# Recognition of a helical surface on FliJ by a nanobody

A phenylalanine stands out from one helix of the flagellar protein FliJ from Laceyella, offering a broad nonpolar ring amid mostly polar and charged neighbors. This case follows a 122-residue nanobody directed at that surface. All structures and binding outcomes here come from computation, and none from laboratory measurement.

Target sequence: MFTHRFEQEILLIQRDIQDCERQIAFHQDEMQRAHRHGETEIERFHRQEQLRWERKLRECTRDLIQAEQRLELAKQEEAAFLARNSDARQAGRSRNTWS

Starting nanobody: EVQLQASGGGLVQAGGSLRLSCAASGSISNGYEMAWYRQSPGKERELVAKSIGLVTIYADSVKGRFTISNDAAKNTVDLQMNSLKPEDTAVYYCNARILGGVGSSSSALDVWGQGTQVTVSS

Backbone model:
Amino acid sequence: MFTHRFEQEILLIQRDIQDCERQIAFHQDEMQRAHRHGETEIERFHRQEQLRWERKLRECTRDLIQAEQRLELAKQEEAAFLARNSDARQAGRSRNTWS
Amino acid sequence: EVQLQASGGGLVQAGGSLRLSCAASGSISNGYEMAWYRQSPGKERELVAKSIGLVTIYADSVKGRFTISNDAAKNTVDLQMNSLKPEDTAVYYCNARILGGVGSSSSALDVWGQGTQVTVSS
């Protein structure tokens, strides 16, 4: 209800984080392989790519924290709304049940 | 899934030129190492050229004569072969080292295409 969009946003960010982690592992392994083969320029290419994906991972992690905070606020707003509506229905129900 | 197909082989006289093309069925990333190998009968497959990003490496026997290049618009990796010699006669294969699948035991995979025959006559 109030929370559905925020929950979907979190799932998308989590997918992006997993993609970043896969890219980091790939470039770490390829960098080590290039090192063993003495391919210094290829090793440097993979090091630069690993750093780029690590920066992206930090950005996604910050986005996840912010999305979780938005979801928590939406949960609090929904709970307050439901409590007000429950109190109104109970108050009205009590007046009507004595009839 | 990435599949590779080499094409452009044929018969050419010594001193001639050919351009090989390696077409991919999936997206090729700048992060993937692309290569051309060749194999003559009775010999092991040997590296001809490889590239990743702007980095290129060539076998000593082809330096100055062969050029590897990427064509992002065509999703291909090409090998321009000039000043061909009979010794260049071989089946040429393209290869990519790509990101391994989710859940794979390895972070990278080698993908190989079917080869294309190059024959250089004297």

Numbering is sequential along each chain and follows no antibody scheme. The phenylalanine is target F26, contacted by binder Y32 in CDR1 and by L99, S107 and A108 in CDR3. Binder I52, V55 and I57 in CDR2 cover a second patch around target E41, I42 and F45. Three salt bridges join binder E33, K50 and R97 to target R33, E39 and E30, respectively.

Substitutions are always in the binder, and each variant is made from the incumbent, the best design so far.

## 1. R97I and G101E

In CDR3, R97 pairs with target E30 and lies against R33 despite their shared charge, while G101 grazes target R22. Relative to the incumbent, the variant is predicted to bind far worse. No reliable complex emerges. Losing the salt bridge is a plausible cause, although replacing a flexible glycine could also matter.

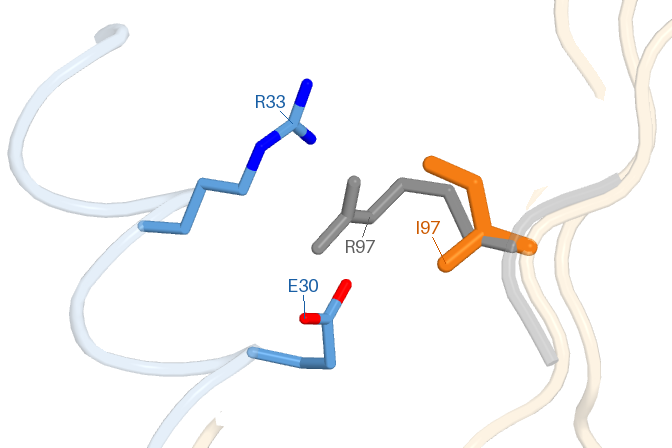
R97I beside target E30 and R33, with the variant laid onto the earlier pose; close-ups show the old side chain gray, the new one orange and target residues blue. The close-ups each come from a single predicted structure, whose polar contacts are dashed; only those that persist from model to model count as bonds in the text.

## 2. S107A and A108V

S107 rests on target F26 and D29 and hydrogen-bonds to the latter; A108 also touches F26. Computation places this pair of CDR3 substitutions far below the incumbent. The binding geometry is too uncertain to separate the loss of a hydroxyl from the addition of a branched side chain.

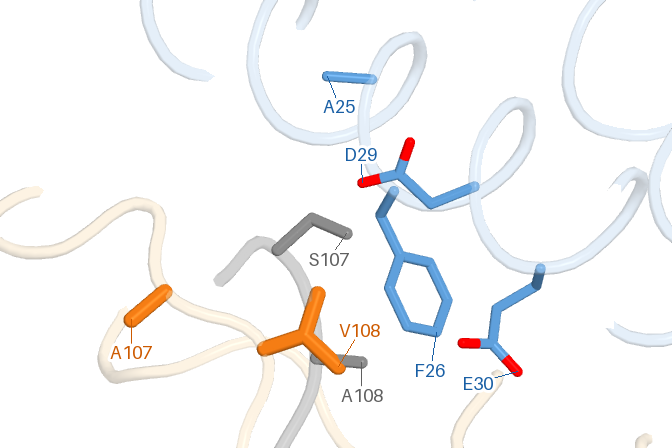
S107A and A108V near target A25, F26, D29 and E30.

## 3. V55I and S107A

V55 in CDR2 touches only target E41, and S107 again gives up the hydroxyl that bonds to D29. Modeling suggests that the binder gains affinity, and the variant becomes the incumbent.

The longer I55 reaches target I42 and F45 as well as E41. A107 sits against target A25 and D29, and binder A108 picks up E30. Wider nonpolar contact may explain the gain, though neither substitution can claim it alone. The hydrogen bond to D29 appears dispensable.

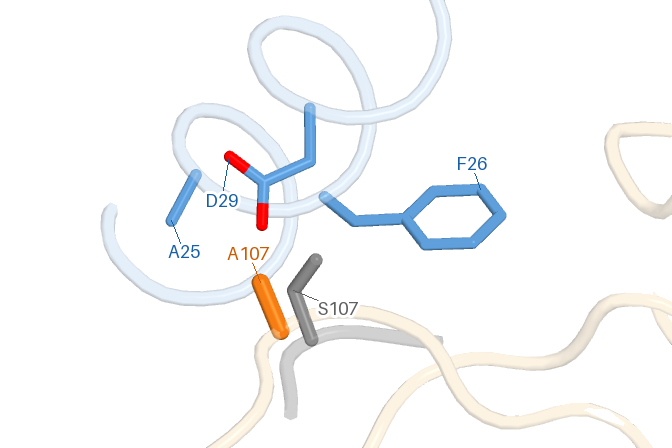
S107A beside target A25, F26 and D29.

## 4. I55L and A108S

I55 spans target E41, I42 and F45, while A108 meets F26 and E30. The variant's predicted binding is about the same as that of the incumbent, which stays.

L55 misses F45, and target I42 exchanges its contact with binder I52 for one with K50. S108 keeps both of alanine's partners and adds a hydrogen bond to E30. These changes may offset one another, or each may matter little.

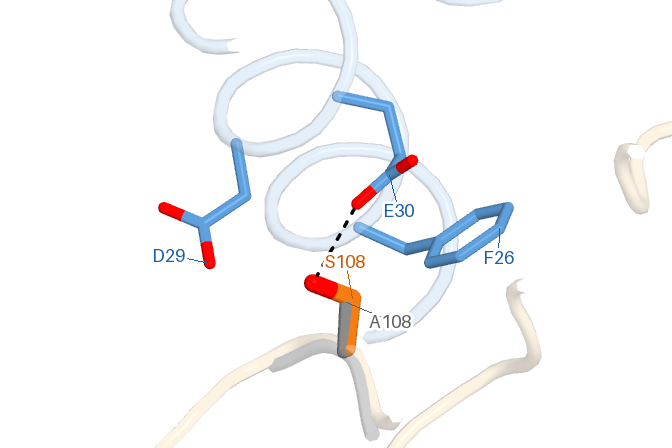
A108S beside target F26, D29 and E30.

## 5. I52V and R97M

I52 in CDR2 lies on target I42 and F45; R97 contacts R33 and forms the bridge to E30. The computed ranking puts the variant far beneath the incumbent, with no dependable pose. Methionine keeps much of arginine's length but none of its charge, which again suggests a role for the bridge, although the shortened residue 52 clouds the inference.

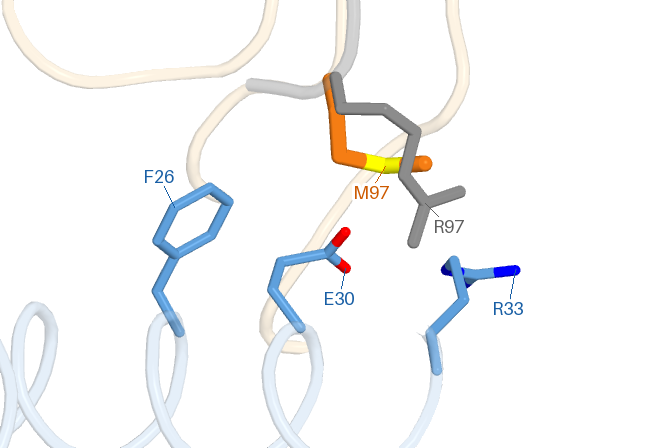
R97M near target F26, E30 and R33.

## 6. A108V

The methyl group of A108 touches target F26 and E30, and valine adds two more carbons. The model indicates a large loss of affinity and cannot place the binder with confidence. This substitution is sufficient to cause the loss here, perhaps because the branch fits poorly with the present shape of CDR3.

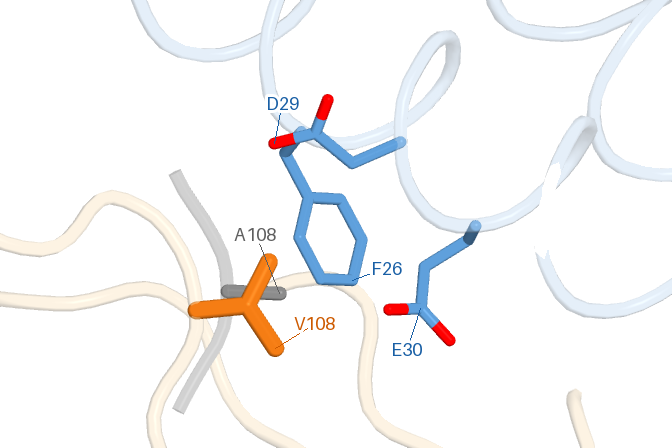
A108V beside target F26, D29 and E30.

## 7. I52T

I52 covers target I42 and F45, and threonine is smaller and partly polar. Against the incumbent, the variant is expected to bind about equally, and it is not retained.

T52 keeps only F45, but binder K50 now meets I42 and L54 meets F45. Binder E33 trades its bridge to target R33 for a hydrogen bond to H46, and Y32 leaves F26. The neighbors seem to compensate for the smaller side chain.

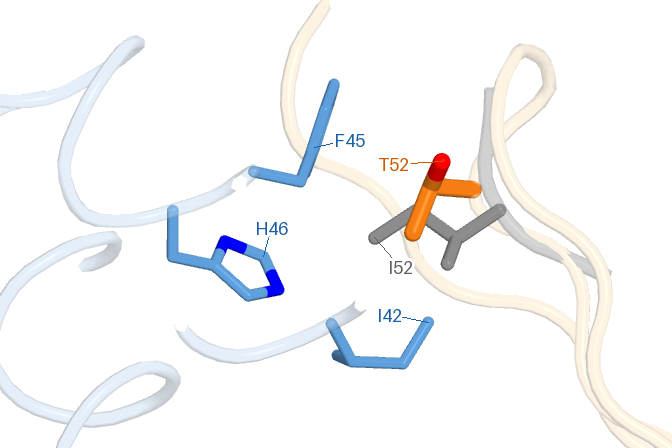
I52T beside target I42, F45 and H46.

## 8. Y32I and G101Y

Y32 in CDR1 sets its ring against target F26, whereas G101 only brushes R22. Computation ranks the variant well below the incumbent.

I32 finds no lasting contact. Y101 does lie against R22, but that arginine loses its backbone hydrogen bond from binder G100 and its contact with V102. One new ring contact apparently cannot repay these losses.

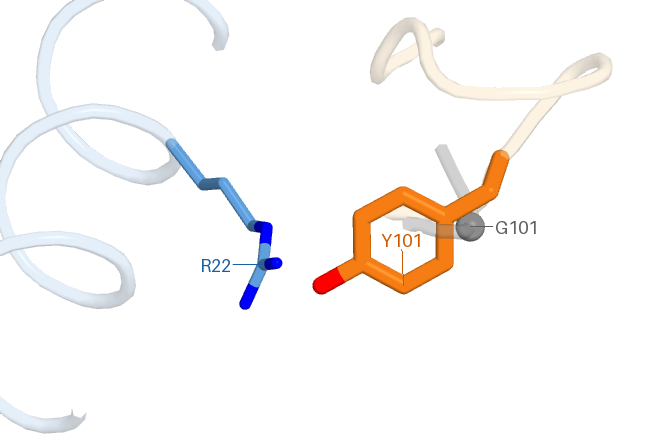
G101Y beside target R22.

## 9. I55S and G101F

I55 covers target E41, I42 and F45, and G101 sits at the fringe of R22. The modeled binder loses much of its affinity and adopts no reliable pose. Serine would supply little nonpolar surface to the CDR2 patch, while phenylalanine could restrict the glycine-rich stretch of CDR3; either might be responsible.

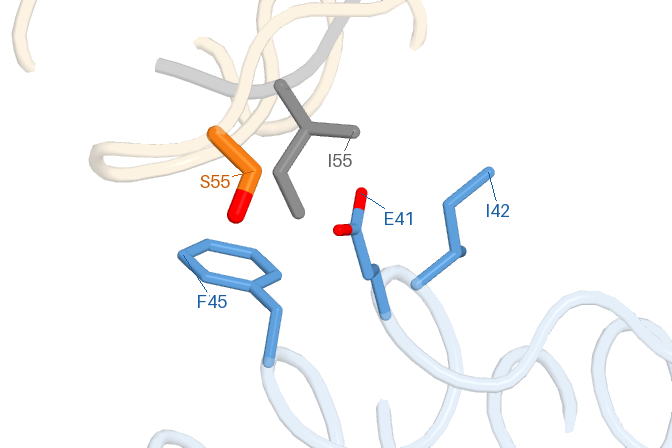
I55S near target E41, I42 and F45.

## 10. L99P

L99 in CDR3 contacts target R22, Q23 and F26. The proline variant is predicted to bind better than the incumbent and replaces it.

P99 keeps R22 and F26, and binder Y32 gains a hydrogen bond to Q23. Binder G100 and V102 lose their interactions with R22, and A108 leaves E30. Since more contacts vanish than appear, the benefit may lie in proline stiffening the loop, or in the room it leaves for Y32.

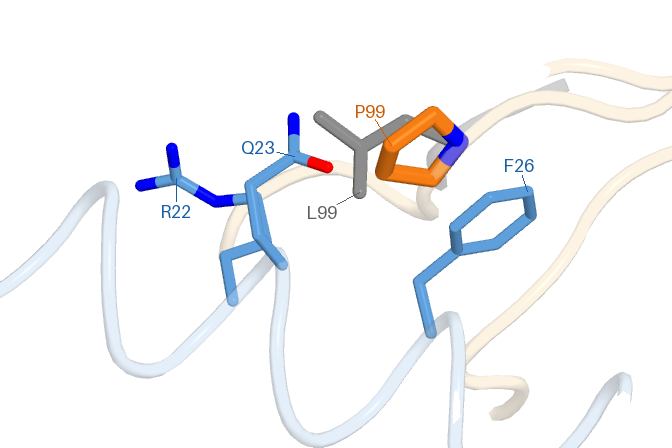
L99P beside target R22, Q23 and F26.

## 11. Y32F and I55V

Y32 now both touches target F26 and bonds to Q23, while I55 spans E41, I42 and F45. The calculation places the variant below the incumbent.

F32, lacking the hydroxyl, holds neither partner, and V55 reaches only E41. Each substitution trims a single group and sheds contacts, so both may contribute.

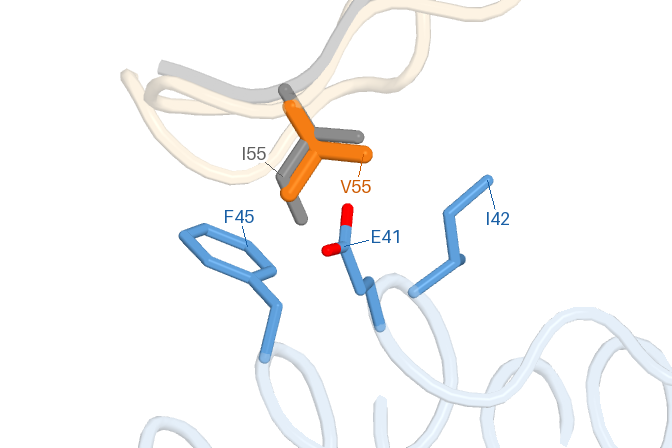
I55V beside target E41, I42 and F45.

## 12. E33N and S105P

E33 in CDR1 pairs with target R33 but lies near the like charges of E30 and E39. S105 in CDR3 has no stable partner. Modeling points to a large drop in affinity.

N33 hydrogen-bonds to E30 in place of the salt bridge, P105 stays clear of the target, and binder I52 loses H46. Relief from repulsion may not cover the lost bridge, though proline could also distort CDR3.

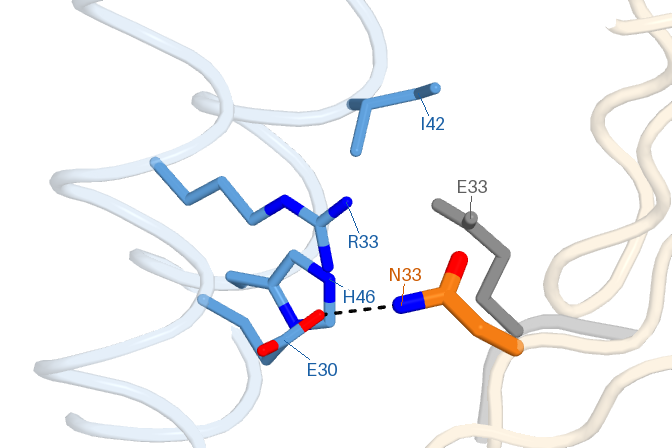
E33N among target E30, R33, I42 and H46.

## 13. I55W and R97Y

Aromatic residues replace I55, on target E41, I42 and F45, and R97, the partner of E30 and neighbor of R33. Predicted binding is far weaker than the incumbent's, and no convincing complex forms. The rings may be too bulky, and this is another poor result without the R97 charge, though again with a second substitution present.

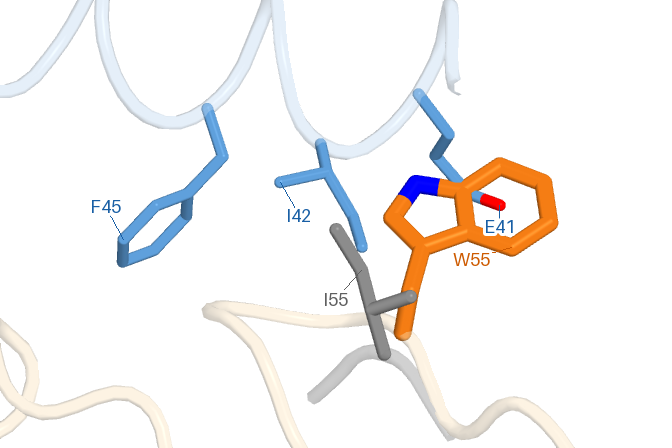
I55W near target E41, I42 and F45, with the variant laid onto the earlier pose.

## 14. I52W and G100M

I52 nestles against target I42, F45 and H46, while G100 in CDR3 skims R22. In the computed ranking the variant falls far below the incumbent. Its pose is unresolved, leaving crowding by tryptophan and the loss of glycine's backbone freedom as untested explanations.

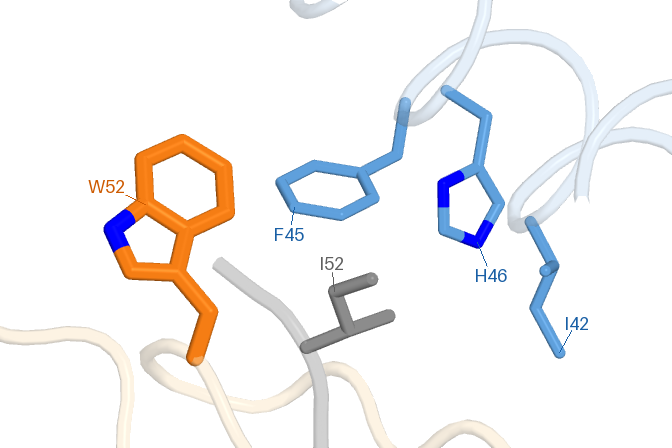
I52W near target I42, F45 and H46.

## 15. E33N and A107L

E33 bridges to target R33, and A107 fits against A25 and D29. The model suggests a steep loss of affinity and gives no trustworthy placement. Leucine may be too large so close to the helix, but E33N has already appeared in a poor variant and could account for the result.

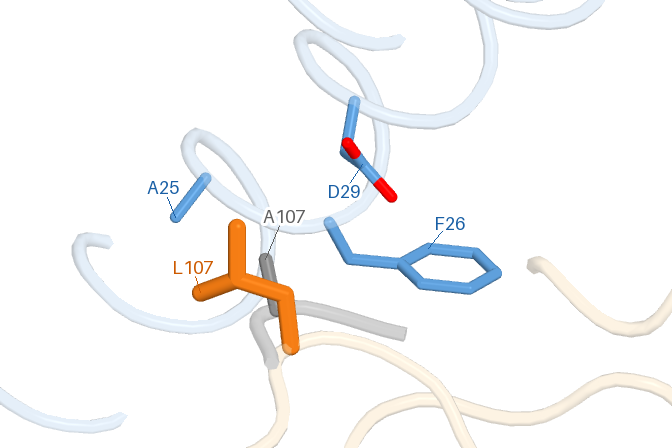
A107L near target A25, F26 and D29.

## 16. I98V and A108V

In CDR3, I98 makes only glancing contact with target F26, while A108 rests on the ring. Relative to the incumbent, the variant is expected to bind better, and both substitutions are carried forward.

V98 remains marginal, and V108 touches both F26 and E30. The same valine was strongly disfavored in variants 2 and 6. The loop now carries P99 and the smaller V98, either of which may let it fit, although the contacts do not show how.

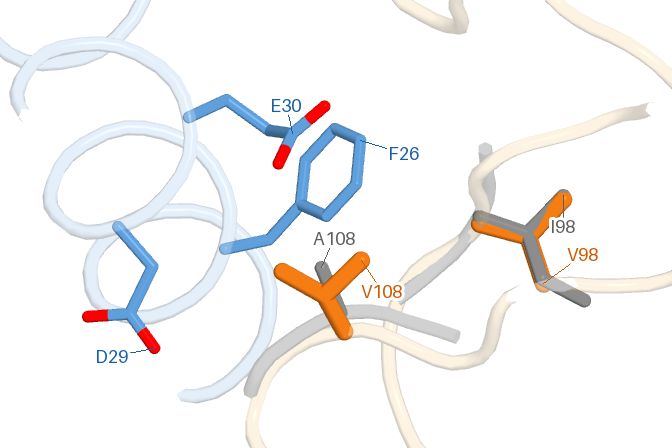
I98V and A108V near target F26, D29 and E30.

## 17. E33P and G100F

E33 supplies the bridge to target R33, and G100 lies at the edge of R22. Computation sets the variant far below the incumbent.

P33 touches F26, while F100 finds no stable partner. Binder P99, G103 and S106 gain interactions with R22, but I52 loses H46, R97 packs less against E30, and A107 leaves A25. The lost bridge and loosened central contacts may outweigh the gains at the periphery.

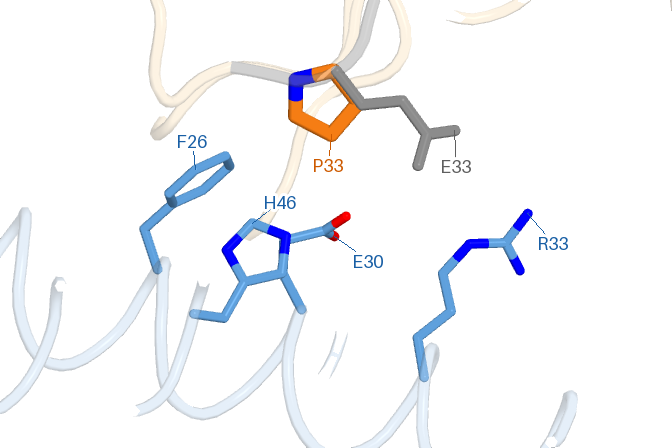
E33P among target F26, E30, R33 and H46.

## 18. I52L and I55T

I52 contacts target I42, F45 and H46, and I55 now lies on E41 and I42. Modeling suggests that affinity declines.

L52 preserves all three contacts, but T55 hardly reaches its two, and binder Y32 loses its bond to target Q23. The shorter, more polar threonine is the likelier cause, though it is not tested alone.

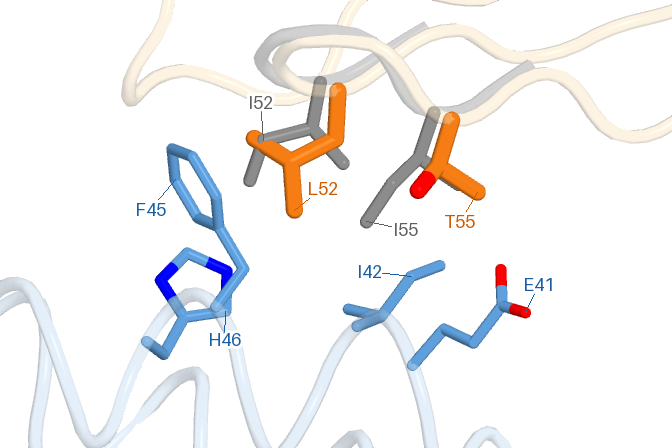
I52L and I55T beside target E41, I42, F45 and H46.

## 19. V98Y

V98 only grazes target F26, and tyrosine introduces a large ring. The variant is predicted to bind much worse than the incumbent.

Y98 comes no closer to gripping F26. Binder Y32 loses both Q23 and F26, and I52 loses H46, although I57 gains E39 and V108 gains D29. The ring probably acts indirectly, disturbing the neighboring loops.

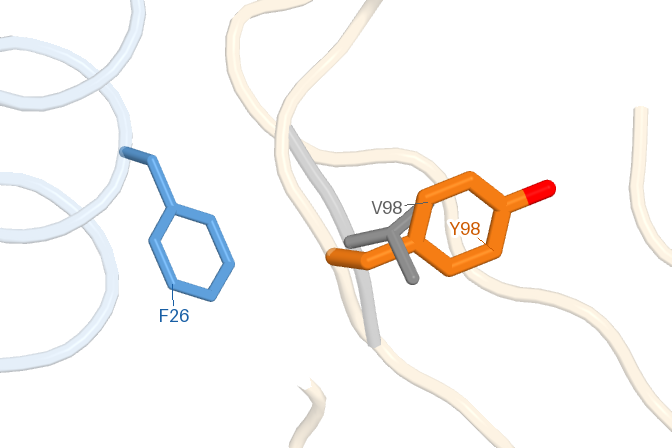
V98Y near target F26.

## The resulting design

The best design is variant 16, which carries V55I, I98V, L99P, S107A and A108V. Its interface is modeled with confidence, and its predicted binding is far better than that of the starting nanobody.

Final nanobody: EVQLQASGGGLVQAGGSLRLSCAASGSISNGYEMAWYRQSPGKERELVAKSIGLITIYADSVKGRFTISNDAAKNTVDLQMNSLKPEDTAVYYCNARVPGGVGSSSAVLDVWGQGTQVTVSS

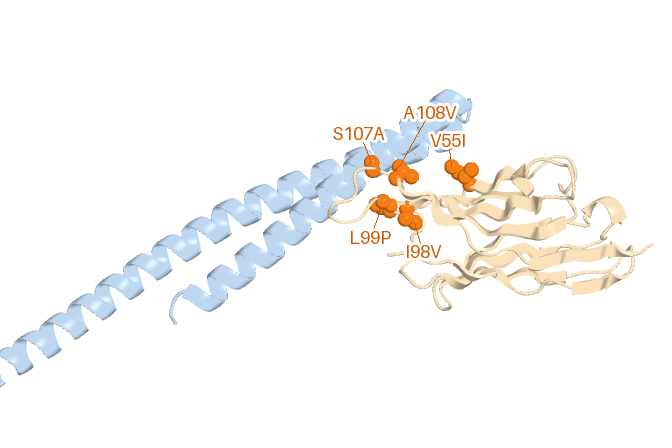
The final complex, with the target pale blue, the binder pale orange and the side chains that differ from the start as orange spheres.

## What the target favors

The predictions favor surrounding target F26 with binder Y32, P99 and V108, the tyrosine also bonding to Q23. A small A107 suits target A25 and D29. Valine at 108 is favored only in the loop containing V98 and P99, so its value depends on its neighbors.

On the patch formed by target E41, I42, F45 and H46, they favor medium aliphatic side chains in CDR2. Isoleucine serves at 52, 55 and 57, with threonine tolerated at 52 and leucine at 55 in the settings tried.

Binder R97 and E33 are best kept charged opposite target E30 and R33, since every variant replacing either ranks far lower, though always with a second substitution. The bridge from K50 to target E39 persists but is untested.

The predictions argue most directly against a large ring at 98. Paired substitutions also caution against tryptophan at 52 or 55, short or polar residues at 55, and replacing G100 or G101 in exchange for contact with target R22.